# Designing a minibinder against a Nocardioides ACT domain-containing protein

The target was an ACT domain-containing protein from Nocardioides: MTDQLPETLLITLSGKDRPGVTSTIFATLSRAGVEVVDIEQIVLRGRLILGVLVTAPRDWKKLSAAVVETAQALDMTVDVERGVGDNRSRAVAAPT

The starting minibinder was: HHRLTAEELAEKFMEKLMERASRYVEEIDDEDAIRRKFQELREDFRGFIELLKNQDPDAADELDELLRQFEEFIDEAEREFRRLLRRR

Predicted complex (target, then binder):
């Protein structure tokens, strides 16, 4: 048994808020069979910022490529960051 | 270090979408534009609900109830917009 936190992918999407962007990303994640750990969404002056934290599947590189391809087709900026754990993995917010 | 349940994730996202819908009623003055925005919100939440059902099938009935509640909220917001439009 290990005390290690589960491996995760942080998917960050930003750009002009277009019809179907968010729902298309959700469909891509659904096909990959991932579990959602957390979600954050901000819309400011028609700009979407969406963060979805999911468990990293064994085939995470395939998922990452699919998400990038989907976001590019929708003219969105996307980043997929592999990490460990939930919101605790935000080192900038960690207290001394 | 609380892990959010499927229901808690759905409620969190629903609250964000409800807040956006309320802002749309205040900011948009064109009926076709607000209808399109509301349809986008419905599709986004339905998509999220389906994603959560895959990870927690035992929550499906509760997740479907949240979807119905959200869609009723959107329907009410649309009625409120039409009332405001008539006063203009």
């Amino acid at each position: 048994m290990t005390d290690q936190l589960p491996e995760t992918l942080l998917i960050t999407l930003s750009g002009k808020d277009r019809p179907g962007v968010t729902s298309t990303i959700f469909a891509t994640l659904s096909r990959a069979g991932v579990e959602v750990v957390d979600i954050e969404q901000i819309v400011l002056r028609g700009r979407l910022i969406l963060g979805v934290l999911v468990t990293a599947p064994r085939d995470w590189k395939k998922l990452s490529a699919a998400v990038v391809e989907t976001a590019q087709a929708l003219d969105m900026t996307v980043d997929v960051e592999r990490g460990v754990g939930d919101n605790r993995s935000r080192a900038v917010a960690a207290p001394t | 270090h609380h892990r959010l349940t499927a229901e808690e994730l759905a409620e969190k996202f629903m609250e964000k979408l409800m807040e956006r819908a309320s802002r749309y009623v205040e900011e948009i003055d064109d009926e076709d534009a607000i209808r399109r925005k509301f349809q986008e919100l419905r599709e986004d939440f339905r998509g999220f609900i389906e994603l959560l059902k895959n990870q927690d099938p035992d929550a499906a009935d509760e997740l479907d109830e949240l979807l119905r509640q959200f869609e009723e909220f959107i329907d009410e917001a649309e009625r409120e917009f039409r009332r405001l439009l008539r006063r203009r």

All structures and effects described here were predicted by computation and judged at the binding interface, rather than measured.

Trial 1. The starting design, our first template, received E40I and F48L in helix 2. Binder E40 had rested on target P19, near the like-charged D17, and F48 had covered target F26, V36 and I39. The pair was expected to make little difference, so the template stayed. I40 lay against target D17, R18 and P19, while L48 reached only F26. Relief of charge repulsion may have offset the lost packing.

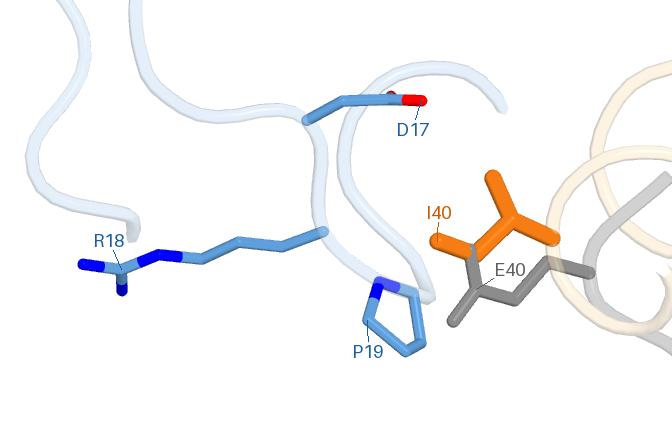
E40I beside target D17, R18 and P19, with the old side chain gray, the new one orange and target residues blue. Only one of the repeated predictions is pictured each time, with dashes for its possible hydrogen bonds; the text follows the consensus of the predictions, so the two can differ.

Trial 2. K37R, F48R and L51V all fell in helix 2. K37 had grazed target D17, F48 had covered target F26, V36 and I39, and L51 had met target F26, L29, S30 and V36. Together they were expected to hurt badly. No reliable binding arrangement emerged, plausibly because a charge had entered a hydrophobic patch while a neighbouring side chain shrank.

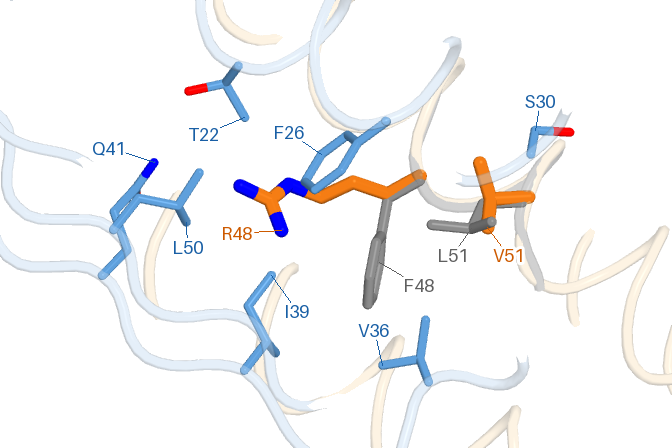
L51V and F48R laid onto the template's pose, near target F26, S30, V36 and I39.

Trial 3. F13Y in helix 1 came with D44N in helix 2. F13 had touched target F26, I39 and Q41, while D44 had touched target T22 and hydrogen-bonded to the S23 backbone. These mutations were expected to help, and the variant became the template. Y13 kept target F26 and I39, and N44 kept T22. Binder K16 traded its salt bridge with target E40 for packing against Q41. Removing a charge near the hydrophobic patch may have eased burial, but the contacts gave no clear explanation.

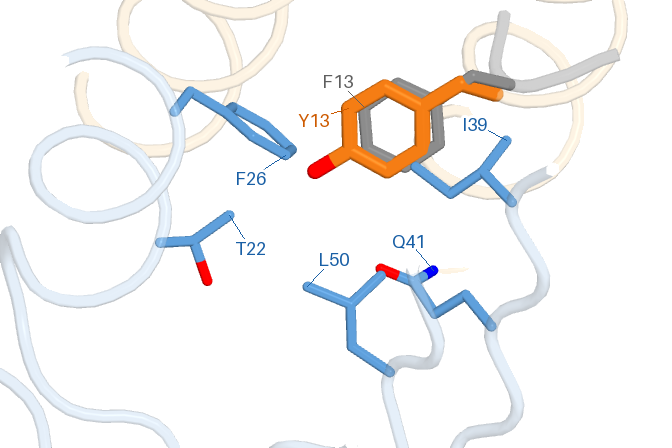
F13Y among target T22, F26, I39 and Q41.

Trial 4. Next came L4F in the opening loop, with K12E and R23Q in helix 1. L4 had brushed target V37 and D38. K12 had formed salt bridges with target D38 and E40 and a hydrogen bond to the I39 backbone, and R23 had bonded to the target's V43 backbone. The set was expected to hurt severely. F4 leaned on target D38, but E12 and Q23 held no stable contact. Putting an acid opposite the target's acids was the likeliest cause.

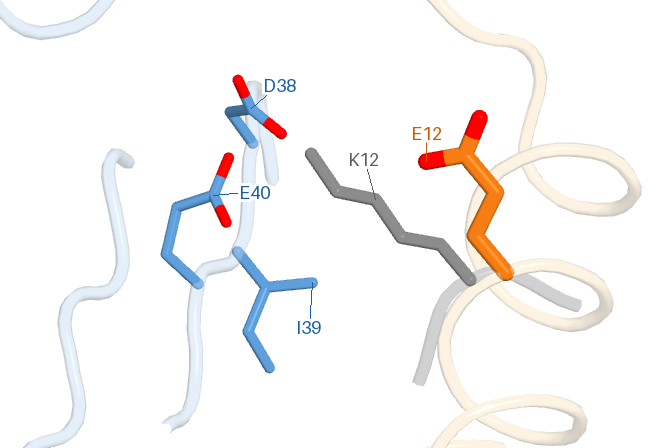
K12E opposite target D38, I39 and E40.

Trial 5. L17R in helix 1 joined E40K and N44E. L17 had skimmed target Q41, binder E40 had sat by target D17 and P19, and N44 had touched target T22. This combination was expected to hurt greatly. R17 made only glancing contacts, K40 had no lasting partner, and E44 hydrogen-bonded to target T22. Binder F48 lost target V36 and I39, suggesting that the new charges disturbed the central packing.

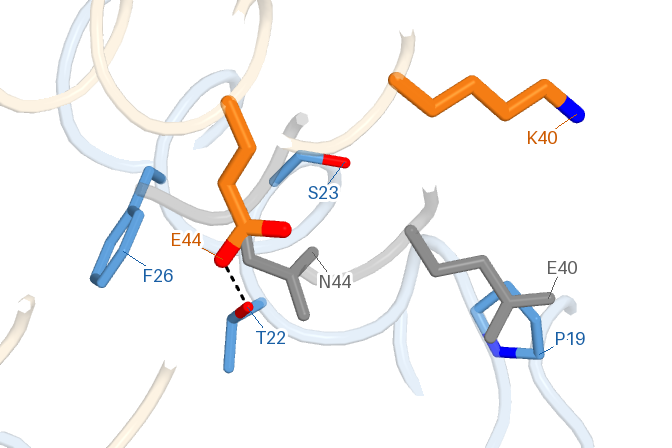
N44E and E40K with target P19, T22, S23 and F26.

Trial 6. K16E and E40R reversed a charge on each of helices 1 and 2. K16 had lain against target Q41, and binder E40 beside target D17 and P19. The exchange was expected to hurt. R40 gained a salt bridge with target D17, but binder R20 lost its own, and E16 sat close to target E40. One repulsion had apparently been swapped for another.

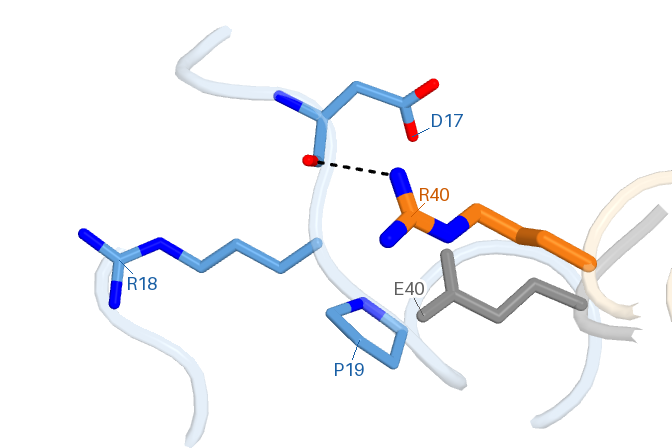
E40R next to target D17, R18 and P19.

Trial 7. Helix 1 took L9E, K12Y and K16R. L9 had rested on target V36 and D38, K12 had paired with target D38 and E40, and K16 had touched target Q41. The mutations were expected to hurt a great deal. The binder could not be placed with confidence, perhaps because the target's acidic strand had lost its lysine partner and now faced a glutamate.

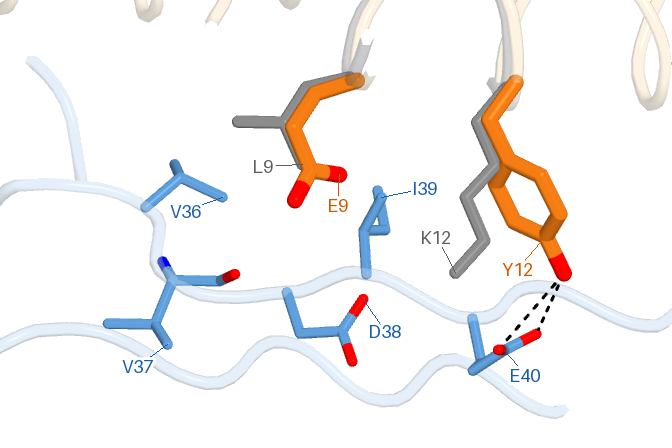
L9E and K12Y along target V36 through E40.

Trial 8. E40W and L51M changed helix 2, where binder E40 had met target P19, and L51 had met target L29, S30 and V36. The pair was expected to hurt substantially. W40 lay on target R18 and P19, and M51 on target F26, S30 and V36. Both still packed, so the contacts did not explain so large an effect.

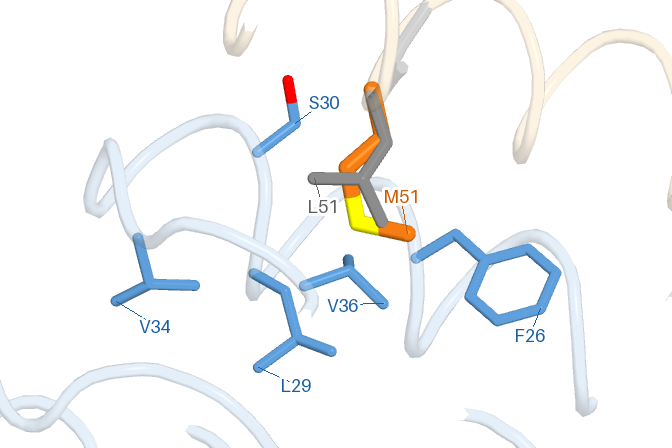
L51M near target F26, L29, S30 and V36.

Trial 9. R3L in the opening loop accompanied N54F in helix 2. R3 had lacked a consistent partner, whereas N54 had hydrogen-bonded to target S30. These changes were expected to hurt. L3 remained unengaged, and F54 settled against target G33. Losing the hydrogen bond, which a phenylalanine side chain cannot replace, seemed the likelier cause.

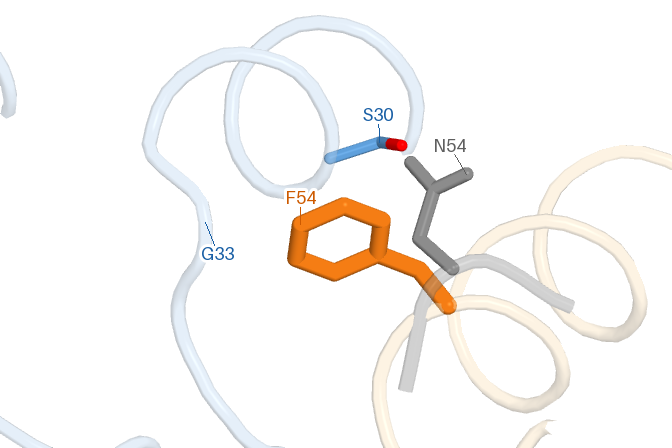
N54F with target S30 and G33.

Trial 10. L17M was combined with F48L. L17 had only grazed target Q41, while F48 had spanned target F26, V36 and I39. Here the mutations were expected to hurt badly. M17 still grazed target Q41, L48 kept only F26, and binder R20 lost its links to target D17 and Q41. The smaller side chain probably left the patch underfilled, this time without the possible compensation from E40I.

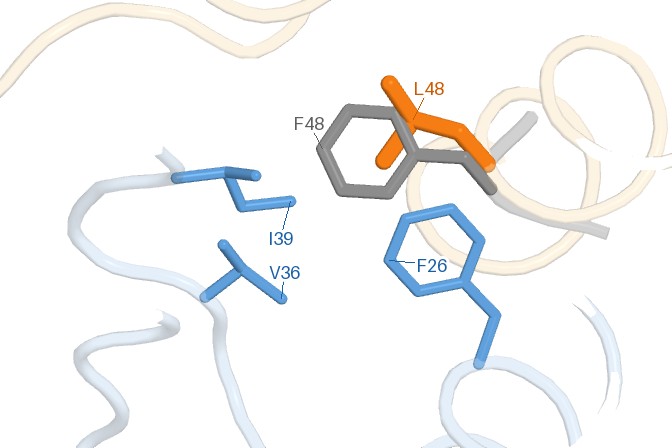
F48L over target F26, V36 and I39.

Trial 11. K12A and F48L shortened the lysine that had paired with target D38 and E40 and the residue that had covered target F26, V36 and I39. Doing so was expected to hurt severely. A12 made no stable contact, and L48 again reached only target F26. Both charge pairing and hydrophobic burial had probably suffered.

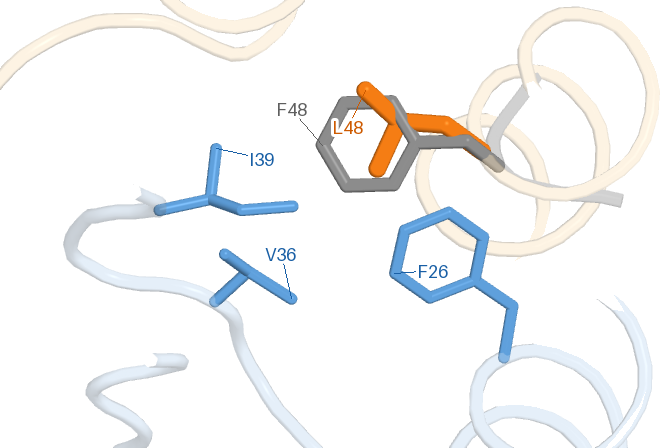
F48L facing target F26, V36 and I39.

Trial 12. K16Y in helix 1 came with E40Q and G47A in helix 2. K16 had touched target Q41, binder E40 had sat on target P19 near D17, and G47 had scarcely reached target F26. The set was expected to help, and it was carried forward as the new template. Y16 packed against target E40 and Q41 and hydrogen-bonded to that glutamate. Q40 kept target P19 without the repulsion, and A47 met target S23 and F26. Any of these gains could have outweighed binder R20's lost links to target D17 and Q41.

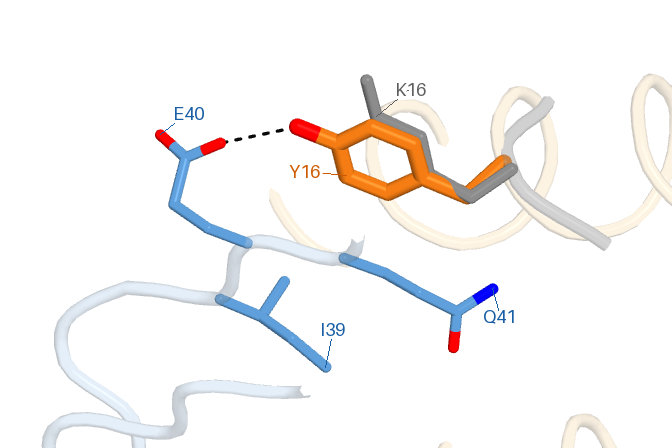
K16Y beside target I39, E40 and Q41.

Trial 13. R3W and F48M followed. In the new template, R3 had formed a salt bridge with target E35, and F48 had still covered target F26, V36 and I39. The pair was expected to hurt greatly. W3 lay against target P6 and V37, while M48 touched only F26. A flexible chain seemed a poor substitute for the broad ring, and the lost salt bridge may have added to the cost.

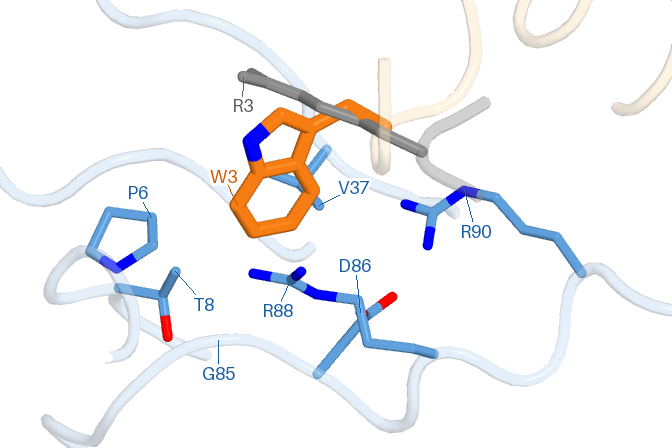
R3W near target P6, T8, V37 and R88.

Trial 14. L51F was paired with R82H in helix 3. L51 had nestled among target F26, L29, S30 and V36, and R82 had made no regular contact. The variant's mutations were expected to hurt. F51 kept leucine's partners and added target V34, while H82 stayed unengaged. The contacts did not account for this result, although the ring may have been too bulky.

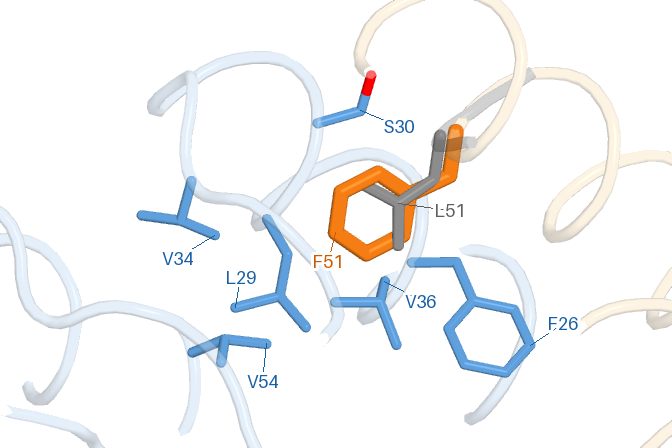
L51F among target F26, L29, S30, V34 and V36.

Trial 15. L9K, F48Y and L51M altered side chains that had converged on target V36, with L9 also touching target D38, and F48 and L51 sharing F26. Together they were expected to hurt considerably. K9 formed a salt bridge with target E35 and M51 kept leucine's partners, but Y48 lost V36. Binder Y16 also let go of target E40. Added polarity around the hydrophobic patch may have shifted the fit.

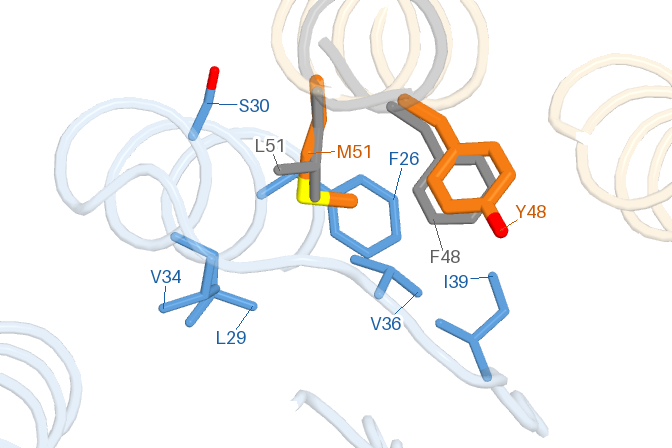
L51M and F48Y with target F26, L29, V36 and I39.

Trial 16. Helix 2 received N44Q, F48Y and N54H. N44 had engaged target T22 and the S23 backbone, F48 had covered the hydrophobic patch, and N54 had bonded to the side chain and backbone of target S30. The changes were expected to hurt badly. Q44 and H54 kept target T22 and S30, respectively, but lost the backbone bonds, and Y48 lost V36. The compact asparagines may have fitted better, though the tyrosine could also have been responsible.

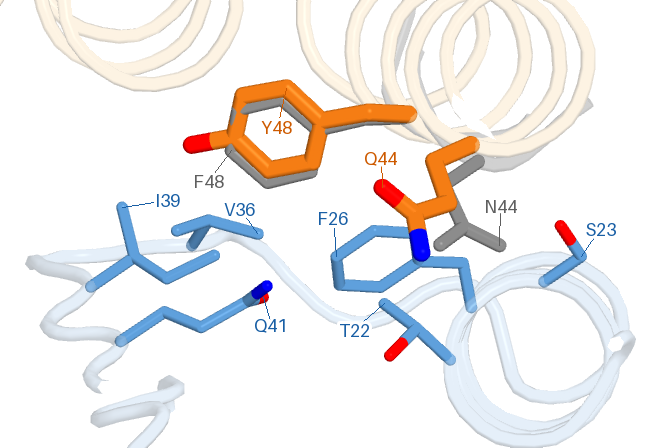
F48Y and N44Q near target T22, S23, F26, V36 and I39.

Trial 17. Q40K, F48Y and N54E were made together. Q40 had touched target P19, F48 had covered target F26, V36 and I39, and N54 had hydrogen-bonded to target S30. This set was expected to hurt severely. K40 and Y48 preserved the earlier contacts, but E54 only brushed target S30. The lost hydrogen bonding, the new charges or burial of the tyrosine hydroxyl could each have contributed.

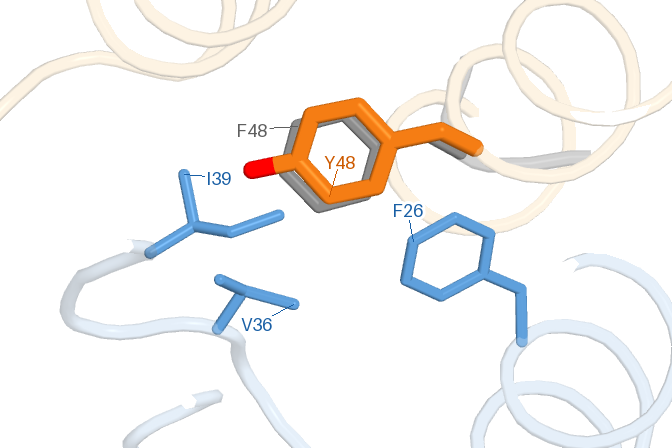
F48Y against target F26, V36 and I39.

The best design came from trial 12 and carried F13Y, K16Y, E40Q, D44N and G47A: HHRLTAEELAEKYMEYLMERASRYVEEIDDEDAIRRKFQQLRENFRAFIELLKNQDPDAADELDELLRQFEEFIDEAEREFRRLLRRR

These mutations were together expected to help relative to the start, and the interface was predicted with confidence.

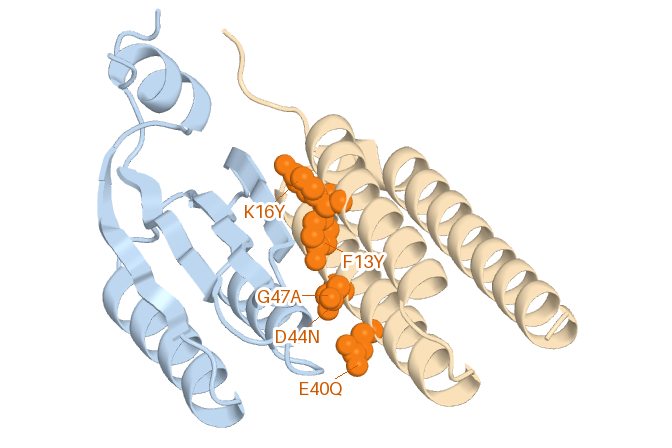
The whole final complex, with the target pale blue, the binder pale orange and side chains that differ from the start as orange spheres.

Because mutations always came in groups, the preferences of single positions remained inferences. The predictions favored a hydrophobic centre, with binder F48 over target F26, V36 and I39, supported by L9, Y13, A47, L51 and L52. Along the target's acidic strand, they favored lysine at binder position 12 for target D38 and E40, and tyrosine at 16. On helix 2 they favored neutral amides: glutamine at 40 by target P19, asparagine at 44 by target T22 and S23, and asparagine at 54 for hydrogen bonding to target S30.

The predictions argued against removing binder K12, replacing L51 or N54, or adding charge around the hydrophobic patch. Above all, they favored keeping phenylalanine at binder position 48, since every variant without it but one was expected to bind far more weakly.